The target is the MO25-like protein of the wild grass Aegilops tauschii subsp. strangulata, and the sequence used here may be just one domain of it. The site of interest spans two helical stretches and the loop that joins them.

Target sequence: FFQLLGDILLERTNSSVMLRYVSSKENLIVLMNLLRDPSQPIQVEAFHIFKLFTANKNKPRDITSILVANKSKIIRFLNAFTLEKEDRVFESDKAQVLADVMAMKL

The starting binder is an antibody Fv: VH: QVQLVQSGAEVKKPGASVKVSCKASGYTFIVQTFHWVRQAPGQRLEWMGWIHLYSGKTRYSQKFQDRVTITRDTSTTTAYMELSSLRSEDTAVYYCALRFYSPENGLVEIWGQGTMVTVSS VL: DIVMTQSPDSLAVSLGERATINCKSSQSLLDEDTGDDILAWYQQKPGQPPNLLIYWASDRYSGVPDRFSGSGSGTDFTLTISSLQAEDVAVYYCHQRYNKIRTFGGGTKVEIK

In silico complex, binder last:
Amino acid sequence: FFQLLGDILLERTNSSVMLRYVSSKENLIVLMNLLRDPSQPIQVEAFHIFKLFTANKNKPRDITSILVANKSKIIRFLNAFTLEKEDRVFESDKAQVLADVMAMKL
Amino acid sequence: QVQLVQSGAEVKKPGASVKVSCKASGYTFIVQTFHWVRQAPGQRLEWMGWIHLYSGKTRYSQKFQDRVTITRDTSTTTAYMELSSLRSEDTAVYYCALRFYSPENGLVEIWGQGTMVTVSS
Amino acid sequence: DIVMTQSPDSLAVSLGERATINCKSSQSLLDEDTGDDILAWYQQKPGQPPNLLIYWASDRYSGVPDRFSGSGSGTDFTLTISSLQAEDVAVYYCHQRYNKIRTFGGGTKVEIK
């Protein structure tokens, strides 16, 4: 299920579905809880979806508010979040998400 | 620019311990891992372990896991490597290296100058 | 641990000629999820720390001259210096980061013939 959701959201033909998904604060709250899941496979899948929220150039105000309110927690989590083997895409994505969250205001 | 400055050279007797420090100056909060690598005179590079700065998670080479402890201080962006029960074959230069990823530059890797540890009776 | 085997142990090459260094790993370094080989090459000159040359088997690190190139996949990797320069005299190491236990190859000393 969770991996299937990631696959659907990342499909180029599903861009309208992605935009609706990343505009929902309820979805963001679920993902932020899943980022804390003790299972690393779940955390990784949640991260890949979470980055879609931070990459959205047109974030609704409530999405931005949640991210800013949790800025220090998100940064602390991402700095501690590592994979067993080095993964170029994961590390590049994480660095971009960190930069986006750190620059986020209001 | 980020630089790594290691503690000075040490002379130790067999059976003692040594603790080498590695401080990152020019601080960046995106710092992820410190690695420790040693090189005995005329020998190959040997990876000893790494520590992730924020999580404190460590991994050690099987060769060293019984004698090495890697720690960090997040407030000073400093990593430490302590090697116990020193033997003459532990005479080596000990390097730290810092890795992080930048959106602009991708992978960034910086090495310290090395710390000579000499074990002799 | 993943064993990294380099060949040759030493290599003498005339200025401007090609130097070729081989590295073989005891298991595949290919990450099937990303398609990347998690293999790096380092250069080390006497009295200096190692310097990263190549990562992900073929990507040149910032500031590395284009005469250095990496190739190969899976278990067999090659570092090539297309036109050897005097400043390229060094020991070269392959290094894997595929699993949590990192390992280096034995090194290849490159000299001017």

Every structure and outcome here is a model's computed view of the interface, and none was measured in a lab. Heavy and light chain residues carry the prefixes H: and L:, while target residues have no prefix. Numbering runs sequentially along each chain. Each mutant is made from, and compared with, the best design so far, called the parent.

## Mutant 1: CDR-H1

H:Gln32→Ala weakens predicted binding, so the starting design remains the parent. The mutation cuts a side chain that can donate and accept hydrogen bonds down to a methyl group. The model cannot place either design reliably on the target, so no particular contact explains the drop.

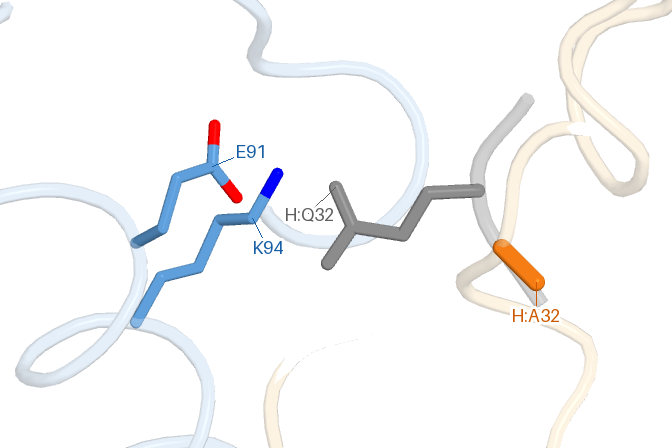
H:Gln32→Ala, with the old side chain in gray, the new one in orange, and target residues Glu91 and Lys94 in blue. In every panel, a dashed line is a polar contact in that particular model; the text counts only contacts that most of the models share.

## Mutant 2: CDR-H1 and H3

With H:Phe29→Asn and H:Ser102→Leu, the mutant scores above the start and becomes the parent. The Fv now settles into a defined position. H:Asn29 makes a backbone hydrogen bond with Asn79, and H:Leu102 brushes Ala95 on the other helix. Removing a bulky ring may let CDR-H1 approach the target, or leucine may suit the helix surface better than serine, but the two effects cannot be separated.

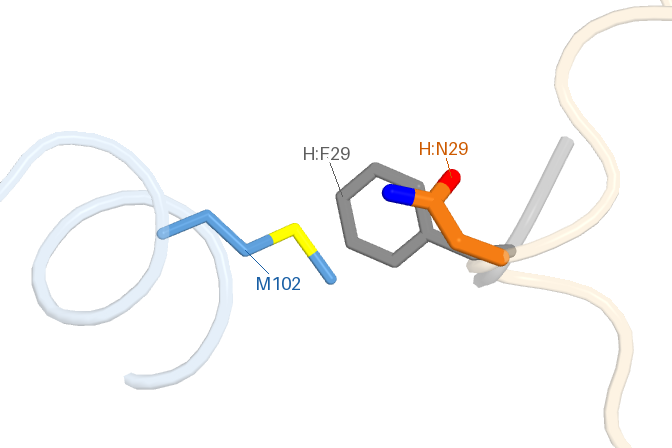
H:Phe29→Asn, shown with target Met102.

## Mutant 3: CDR-L2 and L3

L:Trp56→Asp and L:Arg102→Glu make predicted binding far weaker, and neither is kept. In the parent, the tryptophan lies against Glu86, Asp87 and Arg88, while L:Arg102 just reaches Glu84. The mutant has no reliable placement. Both mutations put a carboxylate near acidic target residues, so repulsion probably adds to the loss of a broad aromatic surface.

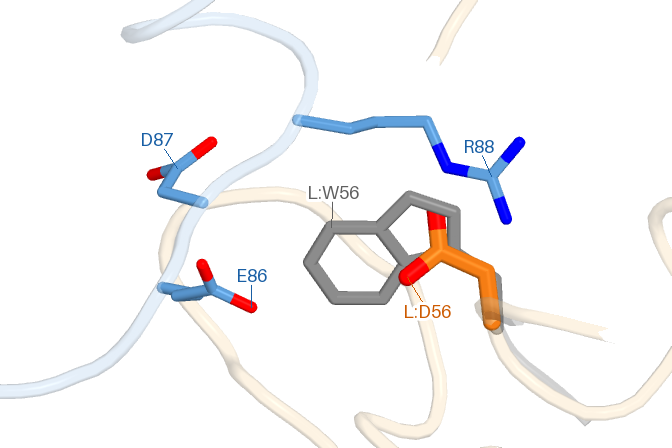
L:Trp56→Asp laid onto the parent's pose, with target Glu86, Asp87 and Arg88.

## Mutant 4: CDR-H2, H3 and L1

The mutant carrying H:Thr58→Ile, H:Asn105→Leu and L:Ile38→Tyr is more likely to bind, by the model, and takes over as parent. Neither heavy chain position holds a steady contact before or after. L:Ile38 rested on Lys85 alone, whereas tyrosine covers both Lys85 and Glu86 and hydrogen bonds to the Glu86 backbone.

Elsewhere, L:Lys100 comes against Glu84, while H:His52 leaves Ala80 and L:Arg97 loses its salt bridge to Glu86. A ring tipped with a hydroxyl suits a loop with accessible backbone, making the tyrosine a plausible contributor, though it is not tested alone.

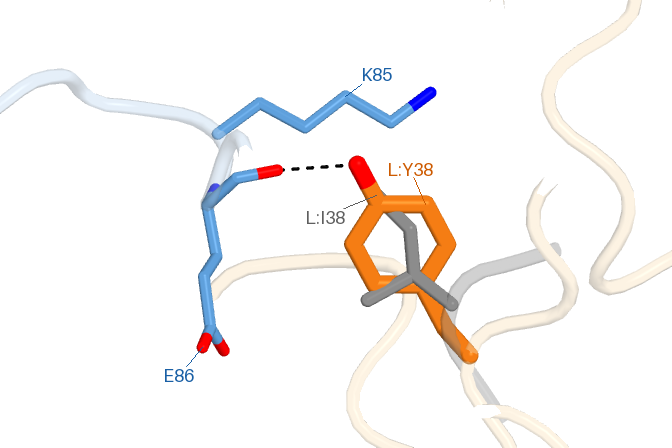
L:Ile38→Tyr beside target Lys85 and Glu86.

## Mutant 5: CDR-H2 and H3

Together, H:Tyr54→Trp, H:Tyr101→Phe and H:Pro103→Arg leave predicted binding about the same, and the parent stays. The tryptophan keeps Asn79 but exchanges Ala80 for Arg76. Phenylalanine still lies on Glu86 and Glu91, without the hydroxyl that bonded to Glu86. Where proline sat on Ala95 and Gln96, arginine runs along Gln96 and Ala99 to pair with Asp100.

Around Glu86, L:Trp56 gives up its packing and takes over the backbone hydrogen bond from L:Tyr38, and L:Arg97 regains its salt bridge. The gains and losses appear to cancel.

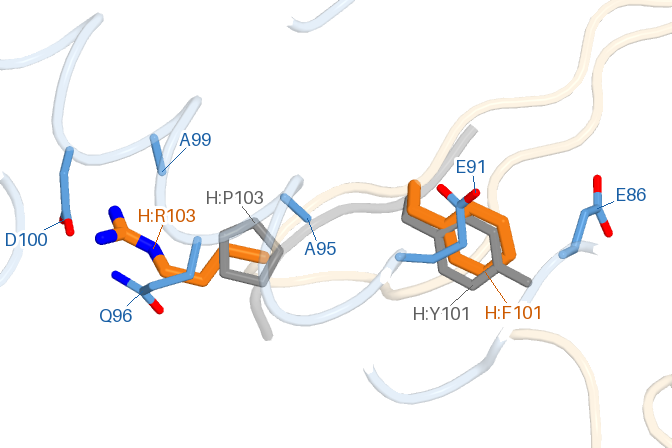
H:Pro103→Arg and H:Tyr101→Phe, with target Glu86, Glu91, Ala95, Gln96, Ala99 and Asp100.

## Mutant 6: CDR-H1, H2 and L1

The combination of H:Ile30→Leu, H:Ser55→Pro and L:Tyr38→Thr scores far below the parent and is dropped. The model no longer finds a dependable arrangement. The two heavy chain residues made only glancing contacts, H:Ile30 with Asn79 and Met102, and H:Ser55 with Ala80. Threonine is probably too short to replace the tyrosine's hold on Lys85 and Glu86, although proline could also distort CDR-H2.

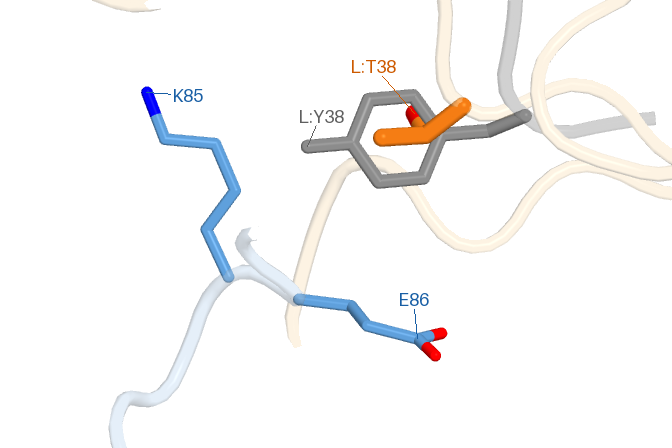
L:Tyr38→Thr, shown with target Lys85 and Glu86.

## Mutant 7: CDR-H1 and L1

After H:Ile30→Leu and L:Asp36→Met, predicted binding is weaker, so the parent stands. Leucine makes fuller contact than isoleucine did, settling against Leu98 and Met102. Methionine lies along Asp87 and Arg88 but cannot reproduce the aspartate's salt bridge to Arg88, and L:Lys100 slips off Glu84. The added nonpolar contact seems not to repay these losses.

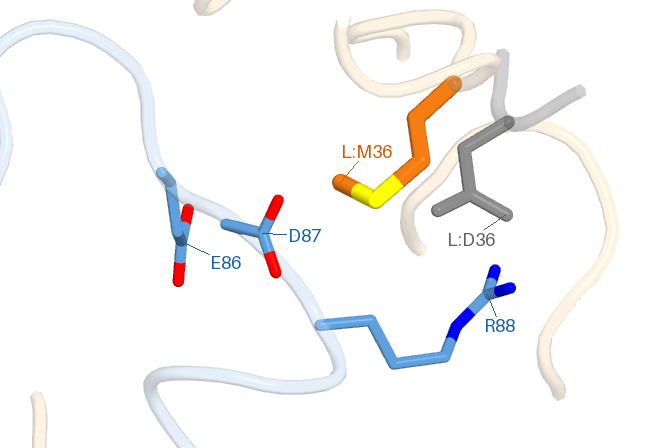
L:Asp36→Met near target Glu86, Asp87 and Arg88.

## Mutant 8: CDR-H1 and H3

H:Tyr27→Ser, H:Asn29→Asp and H:Leu102→Phe score about level with the parent and are not carried forward. Serine gives up a marginal contact with Met102. Aspartate, like asparagine, rests on Met102 and keeps the bond to Asn79, as one might expect of a backbone interaction. Phenylalanine only grazes Ala95, just as leucine did. Apart from H:Ile30 meeting Leu98, little changes.

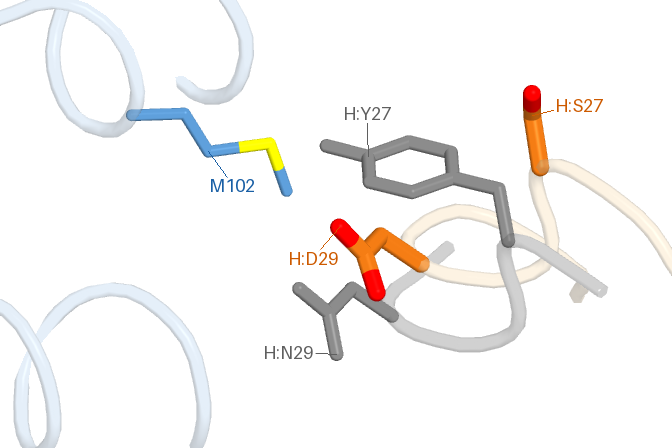
H:Asn29→Asp and H:Tyr27→Ser, with target Met102.

## Mutant 9: CDR-L1

L:Asp36→Glu makes no appreciable difference to predicted binding, and the aspartate is retained. The longer glutamate loses the packing against Arg88 but preserves the salt bridge. Read alongside the methionine in mutant 7, this suggests that charge matters more here than exact fit.

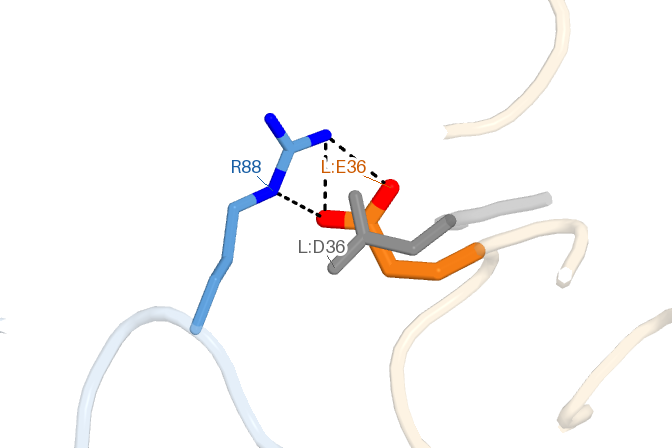
L:Asp36→Glu beside target Arg88.

## Mutant 10: CDR-L2 and L3

With L:Trp56→Ser and L:Tyr98→Glu, the Fv is much less likely to bind, by the model, and the parent is unchanged. The tryptophan covered Glu86 and Arg88 and the tyrosine lay against Lys85; without them, the placement becomes uncertain. Glutamate might in principle pair with Lys85, but any such benefit fails to offset removing two rings. Long charged side chains have hydrocarbon stems, and aromatic faces can pack well against them.

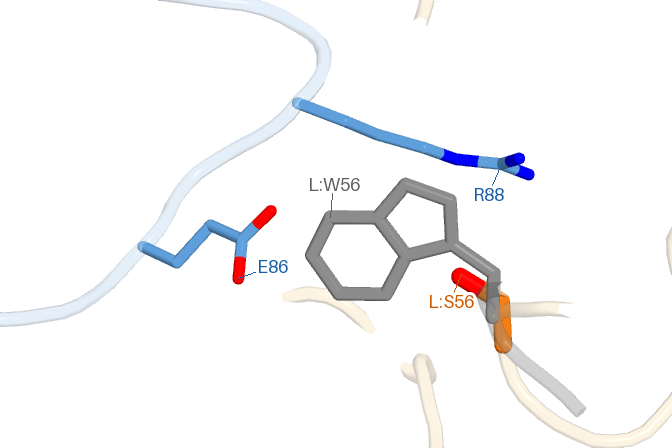
L:Trp56→Ser, shown with target Glu86 and Arg88.

## Mutant 11: CDR-H2, L1 and L3

Introducing H:Arg59→Asn, L:Asp36→Ile and L:Tyr98→Trp sharply weakens predicted binding, and all three are discarded. Two of the parent's salt bridges become impossible, H:Arg59 to Glu84 and L:Asp36 to Arg88, and a larger ring replaces the one on Lys85. Losing the charge pairs is a likely cause, but there is no trustworthy mutant complex to check this against.

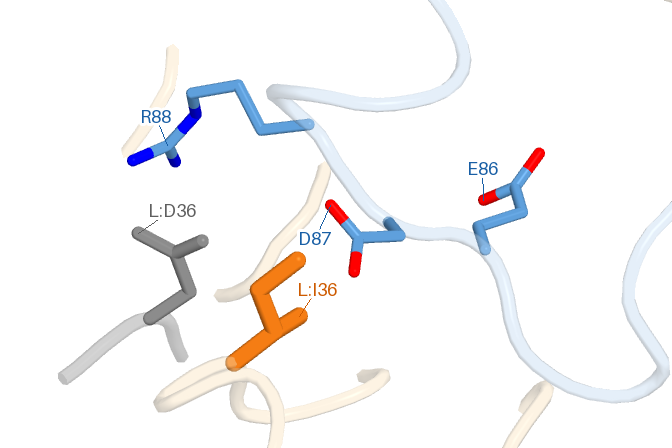
L:Asp36→Ile, with target Glu86, Asp87 and Arg88.

## Mutant 12: CDR-L1 and L2

The pair L:Tyr38→Lys and L:Asp59→Glu scores below the parent and is set aside. Lysine keeps the hydrogen bond to the Glu86 backbone but loses the ring's packing on Lys85 and Glu86. Glutamate maintains the salt bridge to Arg88 and adds packing there. L:Thr34 picks up Asp87, while H:Tyr101 loses its packing on Glu86 and L:Lys100 leaves Glu84. The hydrogen bond may therefore be only part of what L:Tyr38 supplies.

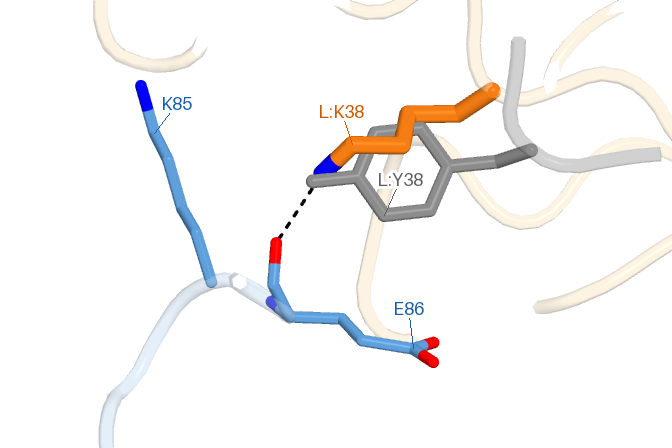
L:Tyr38→Lys beside target Lys85 and Glu86.

## Mutant 13: CDR-H2, H3 and L1

For H:His52→Gly, H:Arg99→Lys and L:Tyr38→Glu, predicted binding is far weaker, so the parent remains. The model cannot settle on a complex. Glycine removes the side chain that rested on Thr82, and lysine keeps the charge that paired with Glu86 but lacks arginine's forked geometry. Glutamate replaces the ring on Lys85 and Glu86 with a charge that Glu86 may repel. Any of these could contribute.

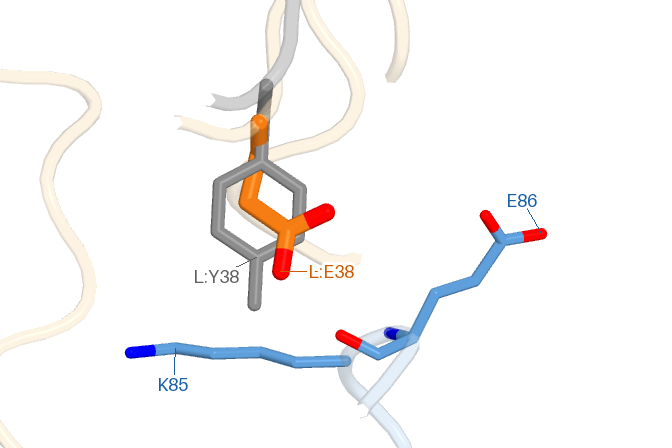
L:Tyr38→Glu, shown with target Lys85 and Glu86.

## Mutant 14: CDR-H3

H:Gly106→Leu strengthens predicted binding and gives a new parent. Neither residue touches the target consistently, so the effect appears indirect. H:Tyr101 now also lies against Arg88 and Ser92, and H:Leu102 gains a backbone hydrogen bond to Ser92, while H:Asn29 loses its bond to Asn79. Replacing a flexible glycine may bias CDR-H3 toward a shape that fits the helix.

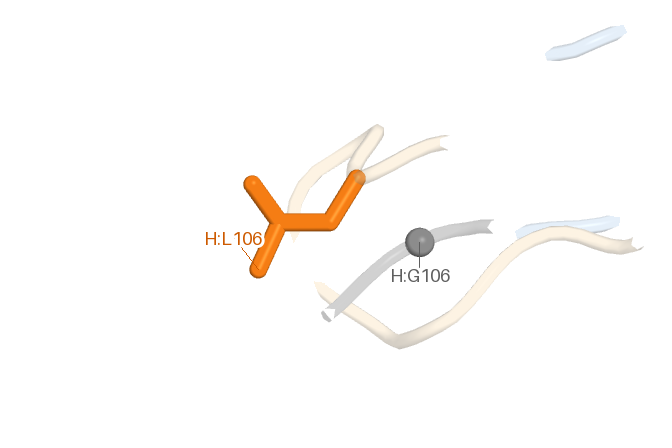
H:Gly106→Leu, with no target residue close enough to be drawn.

## Mutant 15: CDR-H3 and L2

H:Tyr101→Asn, H:Leu102→Ile and L:Asp59→Ser produce a mutant that scores far below the parent and is not kept. Its position on the target is undefined. Asparagine is unlikely to match a tyrosine that bonded to Glu86 and spanned Glu86, Arg88, Glu91 and Ser92. Serine cannot form the salt bridge to Arg88, and β-branched isoleucine might disturb the backbone bond to Ser92.

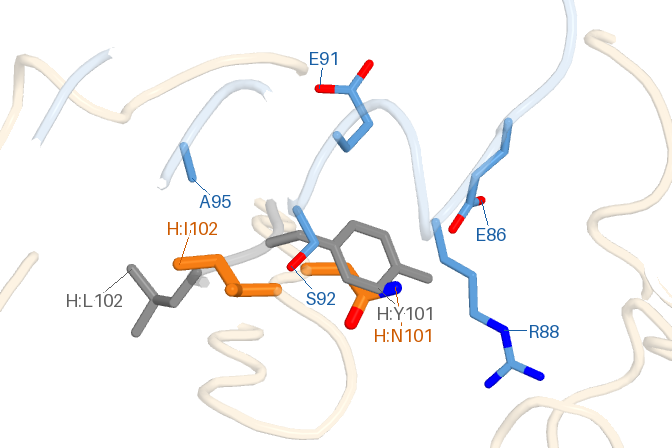
H:Tyr101→Asn and H:Leu102→Ile laid onto the parent's pose, with target Glu86, Arg88, Glu91, Ser92 and Ala95.

## Mutant 16: CDR-H1, H3 and L3

With H:Ile30→Val, H:Glu104→Gly and L:Arg97→Tyr, the model finds binding more likely, and this mutant becomes the parent. Neither H:Ile30 nor H:Val30 has a steady contact, and glycine preserves the glutamate's backbone bond to Ser92. L:Tyr97 packs against Glu86 where arginine formed a salt bridge.

Further away, H:Asn29 meets Met102, and hydrogen bonds appear from H:Gln32 to Lys94 and from L:Tyr98 to Lys85. Glu86 still pairs with two arginines, so a ring may serve it better than a third charge, but no single mutation can take the credit.

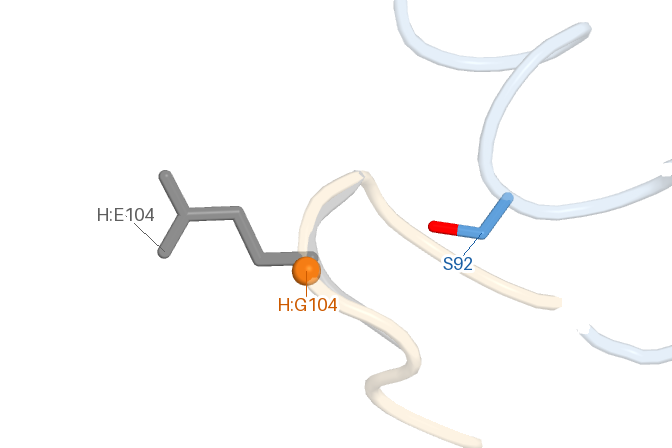
H:Glu104→Gly beside target Ser92.

## Mutant 17: CDR-H2 and H3

H:Arg59→Ile, H:Tyr101→Thr and H:Leu102→Phe leave predicted binding much weaker and are rejected. The Fv shifts on the target. Isoleucine loses the salt bridge to Glu84, and threonine merely skims Glu91 and Ala95 in place of the tyrosine's broad contact and bond to Glu86. Phenylalanine grazes Ala95 without the backbone bond to Ser92, and the CDR-H1 contacts with Met102 and Lys94 disappear. Since that phenylalanine was tolerated in mutant 8, albeit in an earlier parent, the other two mutations are the likelier causes.

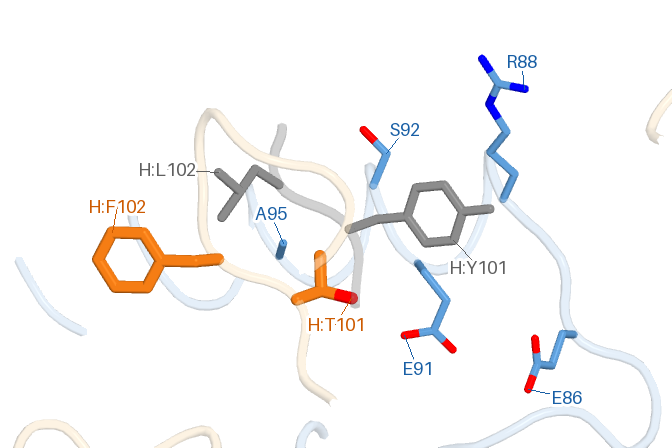
H:Tyr101→Thr and H:Leu102→Phe, with target Glu86, Arg88, Glu91, Ser92 and Ala95.

## What the predictions favor

The best design is mutant 16, which scores far above the start and has a confidently modelled interface. It carries H:Phe29→Asn, H:Ile30→Val, H:Thr58→Ile, H:Ser102→Leu, H:Glu104→Gly, H:Asn105→Leu, H:Gly106→Leu, L:Ile38→Tyr and L:Arg97→Tyr.

Final sequence: VH: QVQLVQSGAEVKKPGASVKVSCKASGYTNVVQTFHWVRQAPGQRLEWMGWIHLYSGKIRYSQKFQDRVTITRDTSTTTAYMELSSLRSEDTAVYYCALRFYLPGLLLVEIWGQGTMVTVSS VL: DIVMTQSPDSLAVSLGERATINCKSSQSLLDEDTGDDYLAWYQQKPGQPPNLLIYWASDRYSGVPDRFSGSGSGTDFTLTISSLQAEDVAVYYCHQYYNKIRTFGGGTKVEIK

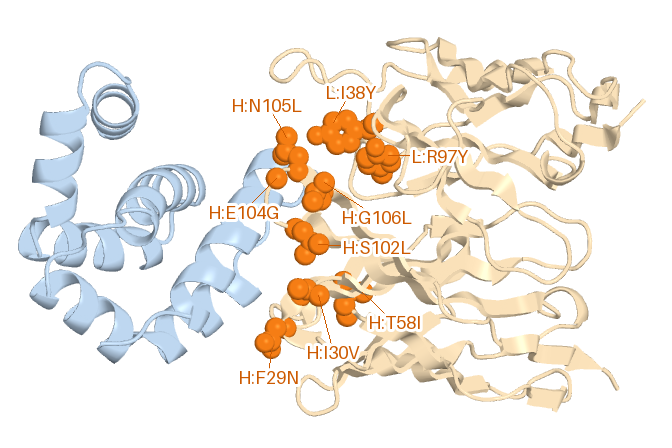
The final complex, with the target in pale blue, the binder in pale orange, and side chains that differ from the start as orange spheres.

The predictions favor a binder that meets the charged stretch from Glu84 to Arg88 with opposite charges. H:Lys57 and H:Arg59 pair with Glu84, H:Arg99 and L:Arg102 with Glu86, L:Asp31 with Lys85, and L:Asp36 and L:Asp59 with Arg88. Glutamate serves about as well in place of L:Asp36.

They also favor aromatic rings around those same target residues. L:Tyr38, L:Tyr98 and H:Tyr101 each combine packing with a hydrogen bond, while L:Trp56 and L:Tyr97 add further cover. On the helices, CDR-H3 offers backbone hydrogen bonds to Ser92, apparently helped by H:Leu106, and H:Pro103 rests on Ala95 and Gln96. H:Gln32 supplies a polar partner for Lys94, and H:Tyr54 covers Asn79 and Ala80.

Most mutations came in groups, so individual roles remain inferences. With that caveat, the predictions argue against shrinking the central aromatics, adding acids beside Glu84 or Glu86, and replacing H:Arg59, L:Asp36 or L:Asp59 with neutral side chains.